The target is ubiquitin-related modifier 1 homolog.

Target sequence: MGSKETPDLKIILEFGAGAELLFGNIKKRQLSLNGAQKWTIAELLKWMHANILTERAELFIQGDTVRPGILVLINDTDWELLGELEYELQPNDNVLFISTLHGG

Starting nanobody, numbered sequentially along the chain: QVQLQESGGGLVQAGGSLRLSCKASGITLSDYLTTWYRQAPGKERELVALIISNGFVYTVDSVKGRFTISRDNVQNTVYLEMNNLKPEDTAVYYCNAENLELGLHYWGQGTQVTVSS

Structure prediction before any mutation:
Amino acid sequence: MGSKETPDLKIILEFGAGAELLFGNIKKRQLSLNGAQKWTIAELLKWMHANILTERAELFIQGDTVRPGILVLINDTDWELLGELEYELQPNDNVLFISTLHGG
Amino acid sequence: QVQLQESGGGLVQAGGSLRLSCKASGITLSDYLTTWYRQAPGKERELVALIISNGFVYTVDSVKGRFTISRDNVQNTVYLEMNNLKPEDTAVYYCNAENLELGLHYWGQGTQVTVSS
Repeated sequence: MGSKETPDLKIILEFGAGAELLFGNIKKRQLSLNGAQKWTIAELLKWMHANILTERAELFIQGDTVRPGILVLINDTDWELLGELEYELQPNDNVLFISTLHGG
Repeated sequence: QVQLQESGGGLVQAGGSLRLSCKASGITLSDYLTTWYRQAPGKERELVALIISNGFVYTVDSVKGRFTISRDNVQNTVYLEMNNLKPEDTAVYYCNAENLELGLHYWGQGTQVTVSS
């Protein structure tokens, strides 16, 4: 049962420093997520794994979080300051993933 | 039109220090993700440090505590301060400016850093 009165949650995913290679070279992607569901970063990562990651998922995700060497910035703030996996996404949030695992 | 010019490289003894500069013209670096990369002979280019528009900085573990990235918005220049240099830091160092909105990258031509034992 979806809520007819709950608008989709719109967020922006961005990828820098080579992280886009794991996502078909798309550097910026606008998402419309089901607004009837609460979306934490943990839920977003599961969605990304299921819907937009390719065969090289181990270069992005390790267990239930990002692989070490993937930086996560939410509205240009380090996610470590915002609760990491537990951060609840807000409308128009910008989530930037930067890979430090590649040489460019 | 757009140019990134690295400078400050050279030959230095192990334990020494250098400051690299990446001066930009044609773009404003405070609007860009600016990254220092390095490439040693026969190896893949690797990320060393980065700074984004709001001033967030990151350095890789192998140089953490020894290298510091910073930006001077008046001079439109990003710096890499390298201290306690080691022979394994020997590489050509490259500056990259990435506009995340447009996906455009600009590269400098690189500056050689050579650390002798």

All structures and changes in binding described here are predicted, not measured.

## Variant 1: L50Y+I52L

How does L50Y+I52L fare against the target compared with its parent, the starting nanobody? It is predicted to fare far worse.

In the parent's CDR2 loop, L50 grazes target L71 and I98, while I52 rests against target D76. The variant cannot be placed reliably on the target. Tyrosine may be too bulky here, but the two changes are not tested separately.

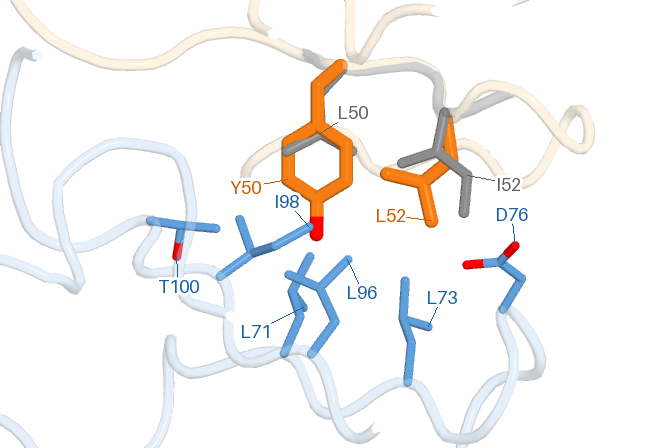
L50Y+I52L is overlaid on the parent's pose, with old side chains gray, new ones orange and target residues, including L71, D76 and I98, blue. Here and below, any dashes link polar atoms that lie close in one sampled model; the text goes by what most predictions agree on, which may be fewer bonds.

## Variant 2: F56S

Does F56S do anything to binding at all? Yes, it greatly weakens predicted binding.

F56, in CDR2, lies against target L73 and D78. With serine, no dependable binding arrangement emerges, which suggests that this patch needs a large side chain to cover it.

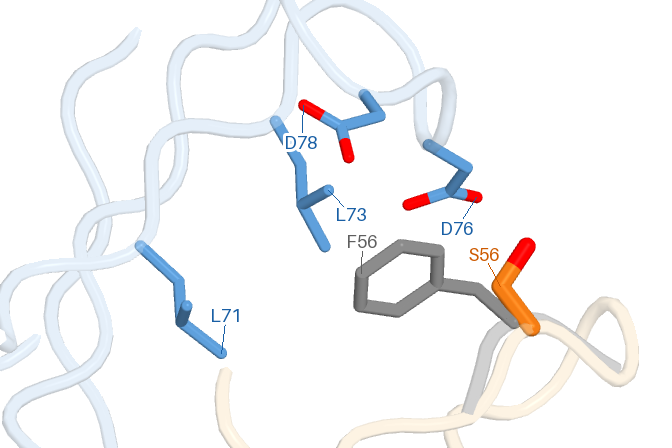
F56S is overlaid on the parent's pose near target L73 and D78.

## Variant 3: G103S+H105Q

Would G103S+H105Q make a stronger or weaker binder? Much stronger, by prediction, and it becomes the parent.

Both CDR3 positions start out only brushing target K27. Q105 still does, but S103 packs against K27 and hydrogen-bonds to its backbone. Binder L33 and E98 gain contact with target G16, and framework R45 bonds to the backbone of the target's own G103, although binder F56 and L100 lose their packing on target D78 and L96, respectively. Serine's new bond may help, but neither change can be credited alone.

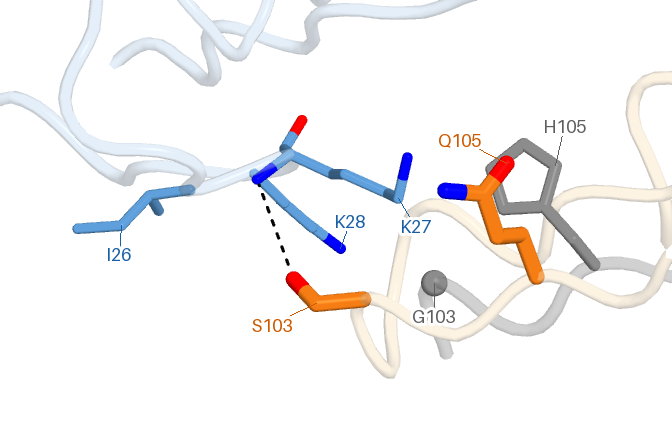
G103S+H105Q is shown beside target I26, K27 and K28.

## Variant 4: N99S

How does N99S compare with the parent? It fares better in the prediction and is carried forward.

Either side chain at this CDR3 position only skims target K27. However, binder F56 regains target D78 and binder L100 regains target L96, so the smaller residue may act indirectly by letting the loops settle.

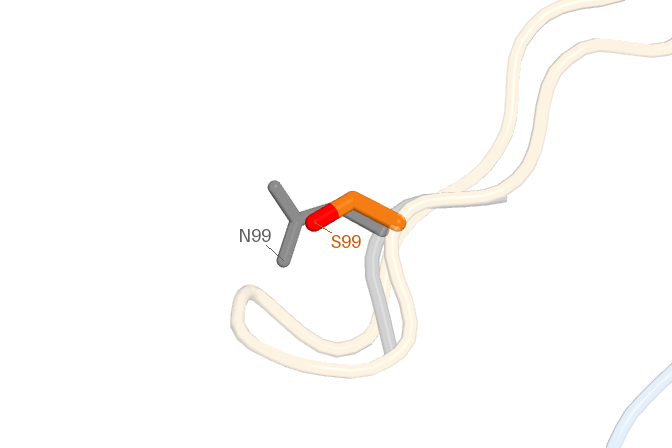
N99S is shown with no target residue near enough to draw.

## Variant 5: L33W+S53N

Does L33W+S53N affect binding? Yes, it sharply weakens computed binding.

The parent's L33, in CDR1, sits against target I98, whereas S53, in CDR2, has no lasting contact. The variant has no trustworthy placement. Crowding by tryptophan is a plausible cause, though S53N may contribute.

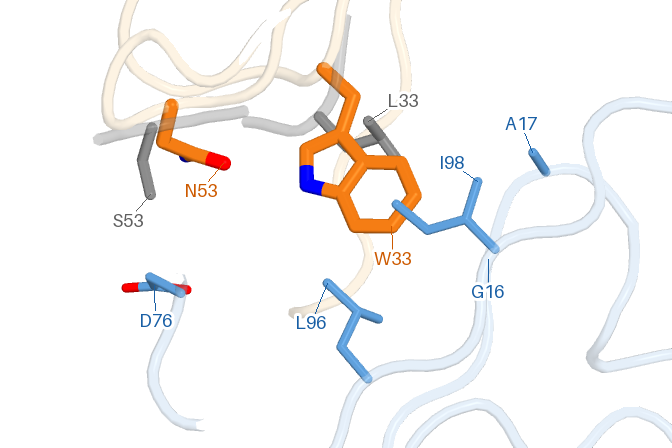
L33W+S53N is shown with target G16, D76 and I98.

## Variant 6: Y58T+L100S

With Y58T+L100S, is the binder stronger or weaker? It is expected to be much weaker.

In CDR2, Y58 spans target L71 and T100, but threonine reaches only L71. In CDR3, L100 meets target E14, K27 and L96, but serine keeps only K27. Binder R45, F56 and E101 also lose contacts. Both replacements probably leave too much surface uncovered.

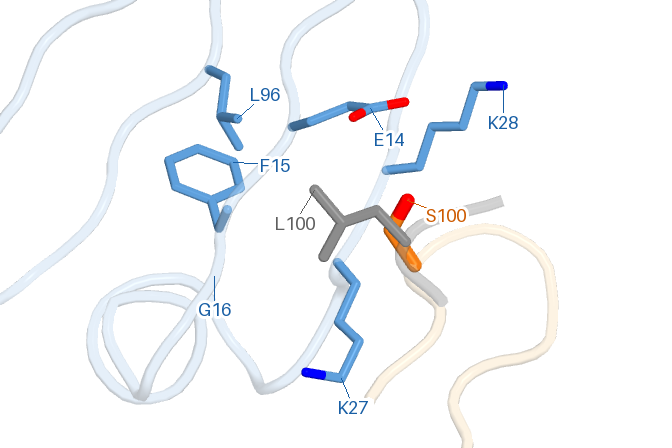
L100S is shown near target E14, K27 and L96.

## Variant 7: F56Y+L100P

How does F56Y+L100P fare against the target? It is modelled to fare worse than the parent.

Y56 preserves the ring's packing and adds a hydrogen bond to target D78. P100 gives up leucine's packing and merely grazes target K27, although the backbone of binder S99 gains a bond to that lysine. The losses around the rigid proline may outweigh the new bonds.

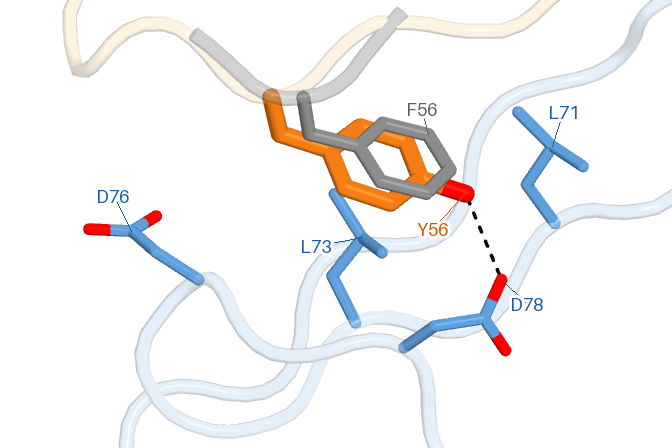
F56Y is shown beside target L73 and D78.

## Variant 8: Y58H

Does Y58H make any difference to binding? Not really: it is predicted to be neutral, and the parent stays.

Histidine holds on to target L71 but loses target T100. A flat ring against L71 may therefore be enough at this position.

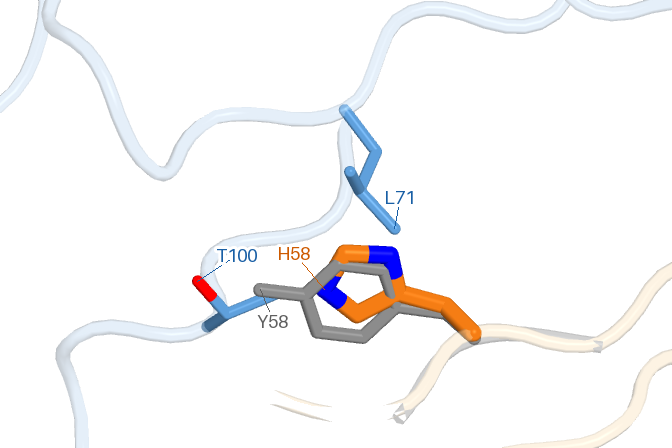
Y58H is shown with target L71 and T100.

## Variant 9: F56Y+E101Y

Would you call F56Y+E101Y a stronger or weaker binder? Weaker, according to the prediction.

Y56 again bonds to target D78. In CDR3, however, E101's packing and salt bridge with target K28 give way to a glancing touch, and binder L100 slips off target E14 and K27. Removing the negative charge opposite a lysine is the likely cost.

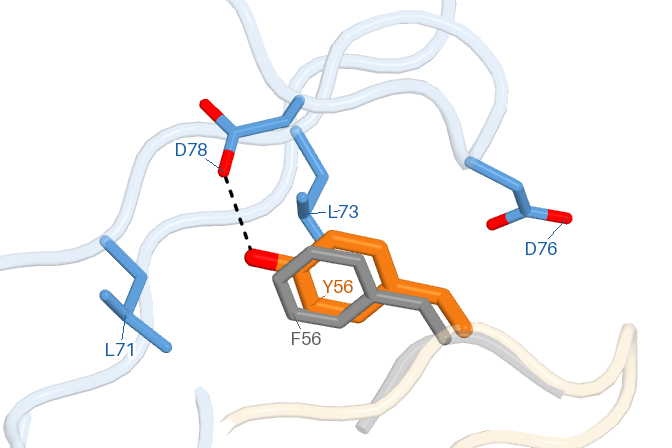
F56Y is shown among target L71, L73, D76 and D78.

## Variant 10: E98D

How does E98D measure up to the parent? Its computed binding is far worse.

E98, in CDR3, packs against target G16 and K27, bonds to the backbone of target A17 and forms a salt bridge with K27, despite the like charge of target E20 nearby. Aspartate retains only the salt bridge, and binder Y37, R45 and L100 lose contacts too. Since the charge is unchanged, glutamate's extra reach appears to matter.

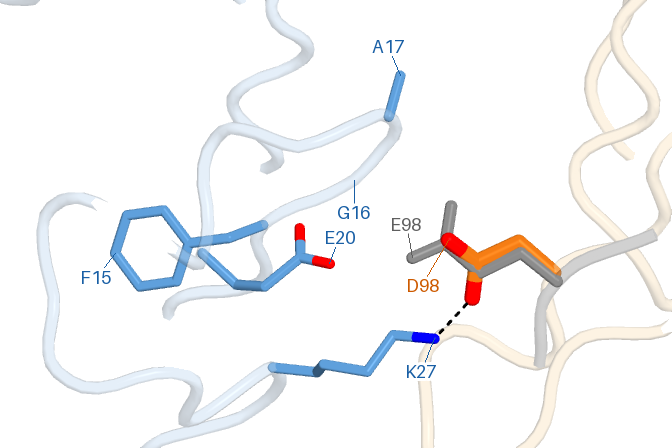
E98D is shown near target G16, A17, E20 and K27.

## Variant 11: N54H+F56Y

Does N54H+F56Y do anything to binding? Yes, it strengthens predicted binding, and both changes pass into the parent.

In CDR2, H54 stays against target D76 but lacks asparagine's bond to that residue's backbone. Y56 keeps target L73 and D78 covered while its hydroxyl bonds to D78. That bond may pay off when binder L100 and E101 are intact, but histidine's share cannot be separated out.

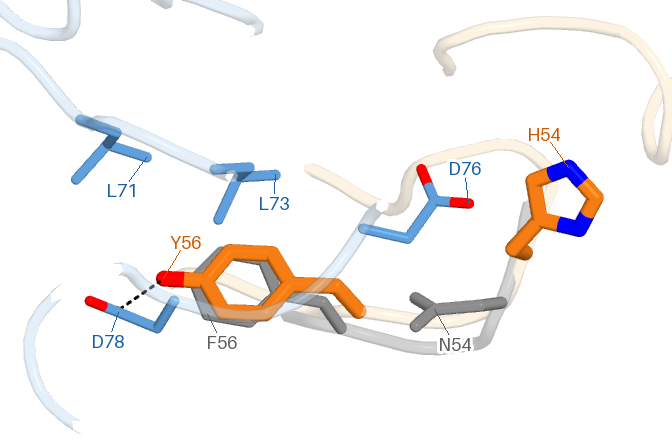
N54H+F56Y is shown with target L73, D76 and D78.

## Variant 12: Y58T+E98L

If Y58T+E98L is made, is binding stronger or weaker? It is predicted to be far weaker.

The changes remove the ring lying on target L71 and T100 and the carboxylate that engages target A17 and K27. No reliable complex results. Leucine can form neither of those polar links, which probably accounts for part of the loss.

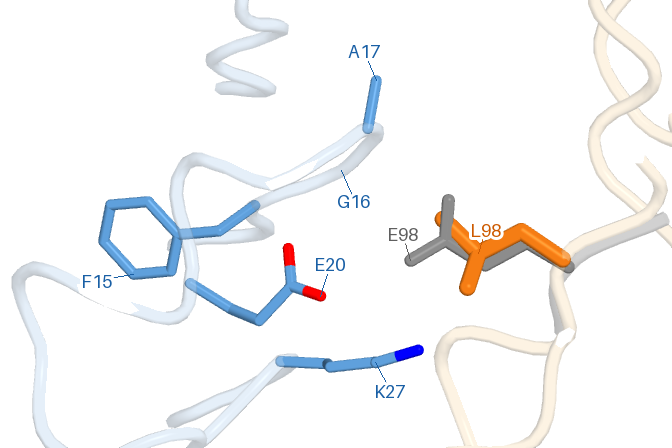
E98L is shown near target G16, A17 and K27.

## Variant 13: Y56Q+Y58V

How does Y56Q+Y58V fare next to the parent? Far worse, as modelled.

Q56 leaves target L73 and D78 and only brushes D76, while V58 keeps target L71 without T100. Framework Y37 and R45 also let go of the target's tail, G103 and G104. The paired rings may help position the whole nanobody.

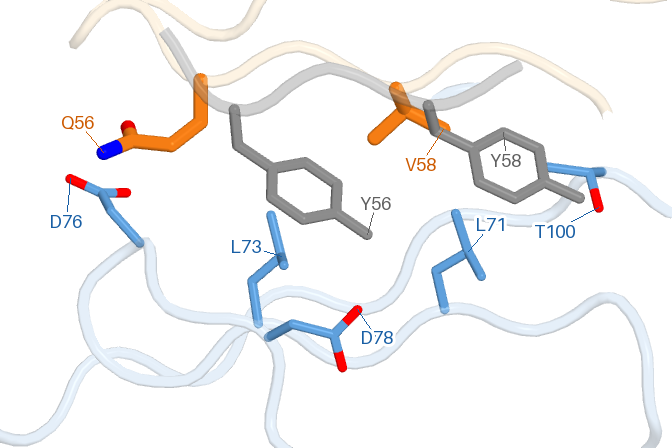
Y56Q+Y58V is shown with target L71, L73, D78 and T100.

## Variant 14: H54S+Y56F

Does H54S+Y56F alter binding at all? Not really: computed binding is about equal, so the parent is retained.

F56 packs as tyrosine does but cannot bond to target D78, and binder I52 loses target L73. S54 stays against target D76 and adds a hydrogen bond to it, which may compensate.

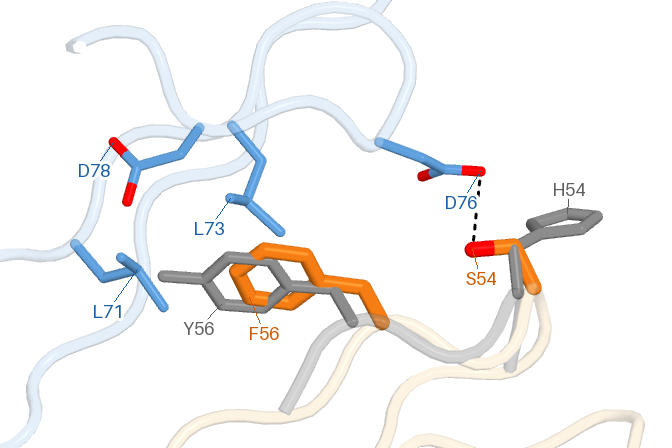
H54S+Y56F is shown beside target L73, D76 and D78.

## Variant 15: Y58Q

Would Y58Q give a stronger or weaker binder? A weaker one is expected.

Glutamine keeps target L71 and loses target T100. Binder Y37 loses target G104, and binder R45 now bonds to target G103 through its own backbone. Histidine gives up T100 without evident cost, so the missing ring is the likelier explanation.

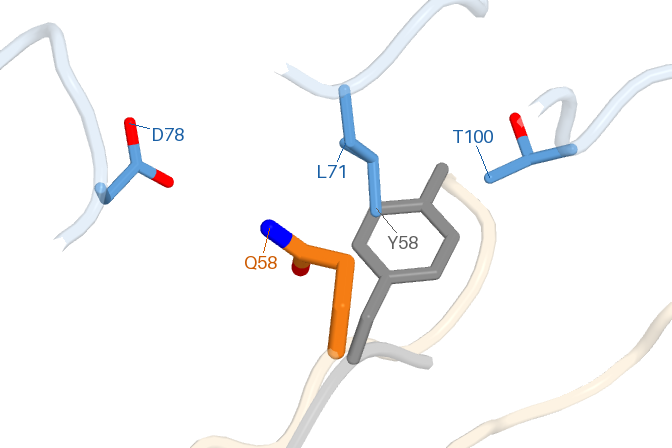
Y58Q is shown with target L71, D78 and T100.

## Variant 16: E98R+S103G

How does E98R+S103G fare against the target? It is predicted to fare worse than the parent.

The nanobody sits differently, with R98 forming salt bridges to target D78 and E80 in place of glutamate's contacts around target A17 and K27. Binder position 103 loses its light touch on K27. The reversed charge plausibly draws the loop toward an acidic patch.

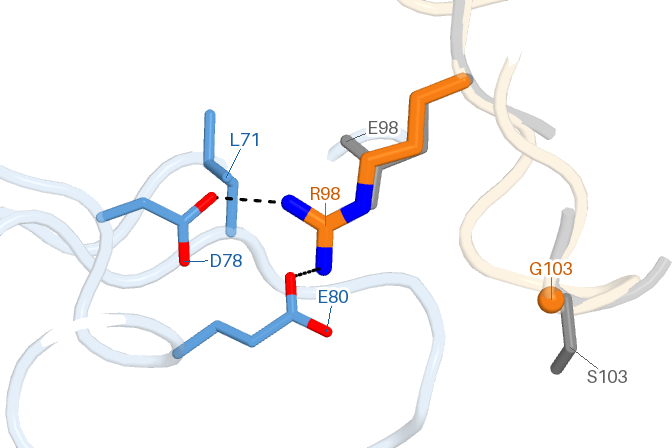
E98R+S103G is shown near target L71, D78 and E80, with the parent overlaid on the variant's pose.

## Variant 17: L100Y

Does L100Y have any effect on binding? Not really: it is modelled as neutral and is not kept.

Leucine's packing on target E14, K27 and L96 becomes light contact with these and K28. New hydrogen bonds, from binder S99's backbone to target K27 and from binder S103 to target N25's backbone, may offset the looser fit.

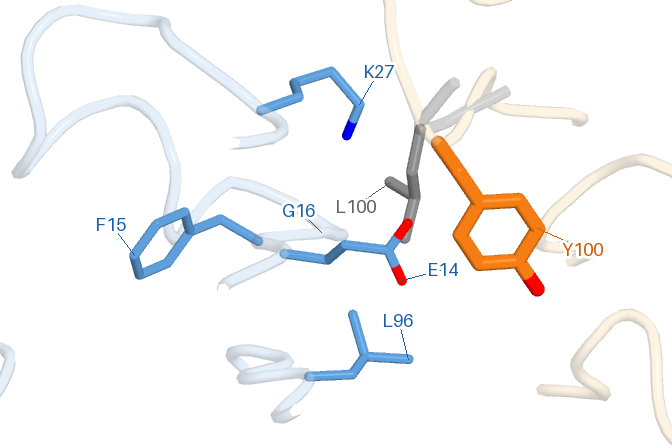
L100Y is shown near target E14, K27 and L96.

## Variant 18: Y56I

Is the binder stronger or weaker with Y56I? Much weaker, by prediction.

Tyrosine covers target L73 and D78 and bonds to the latter, whereas the isoleucine variant finds no convincing placement. Hydrophobicity alone seems insufficient, since a branched side chain lacks a ring's flat face.

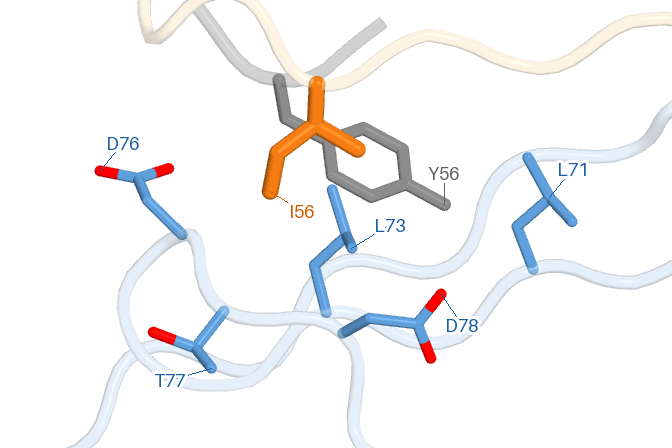
Y56I is shown with target L73, D76 and D78.

## Variant 19: S103R

How does S103R compare with the parent? It fares worse in computed binding.

In this parent, S103 only grazes target K27. Arginine bonds to the backbone of target K28, and binder R45 and L100 gain packing on target G103 and F15, respectively. Yet binder E98 loses its packing on target G16 and K27, and L100 leaves target L96. The long, positive side chain may displace more useful contacts.

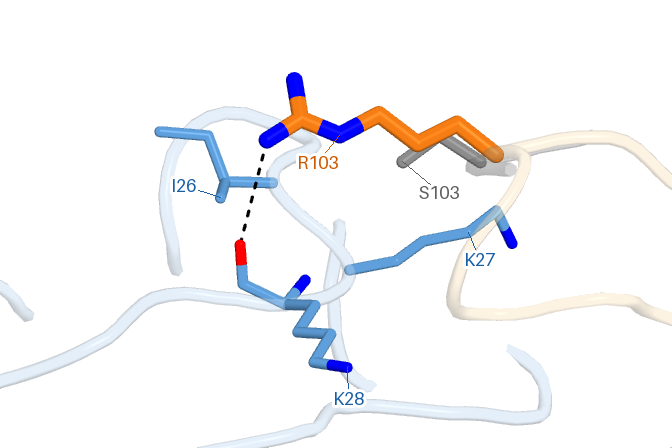
S103R is shown beside target I26, K27 and K28.

## What the target wants

The best design overall is variant 11, which carries N54H+F56Y+N99S+G103S+H105Q and is predicted to bind far better than the starting nanobody.

Final sequence: QVQLQESGGGLVQAGGSLRLSCKASGITLSDYLTTWYRQAPGKERELVALIISHGYVYTVDSVKGRFTISRDNVQNTVYLEMNNLKPEDTAVYYCNAESLELSLQYWGQGTQVTVSS

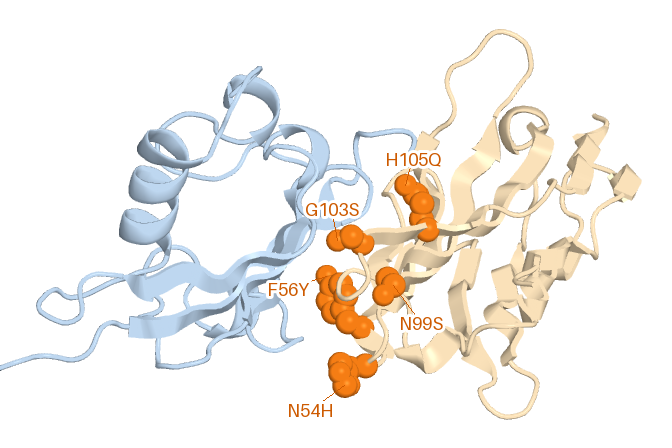
The final complex is shown with the target pale blue, the binder pale orange and the side chains that differ from the start as orange spheres.

In CDR2, the predictions favor two rings: tyrosine or phenylalanine at 56, over target L73 and D78, and tyrosine or histidine at 58, against target L71. Beside them, binder L50 meets target I98 and binder I52 meets target L73 and D76, while position 54 appears to accept several polar residues.

In CDR3, they favor glutamate at 98 to reach target A17 and K27, a large side chain such as leucine or tyrosine at 100, and probably a negative charge at 101 facing target K28. Serine is preferred to asparagine at 99 and to arginine at 103. In the modelled framework, L47 rests on target T100, and Y37, R45 and W107 hold the target's terminal glycines.

The predictions argue against removing either ring or shortening E98. Less certainly, because these changes come only in pairs, they also disfavor bulky aromatics at 33 or 50, serine or proline at 100, and loss of the negative charge at 98 or 101.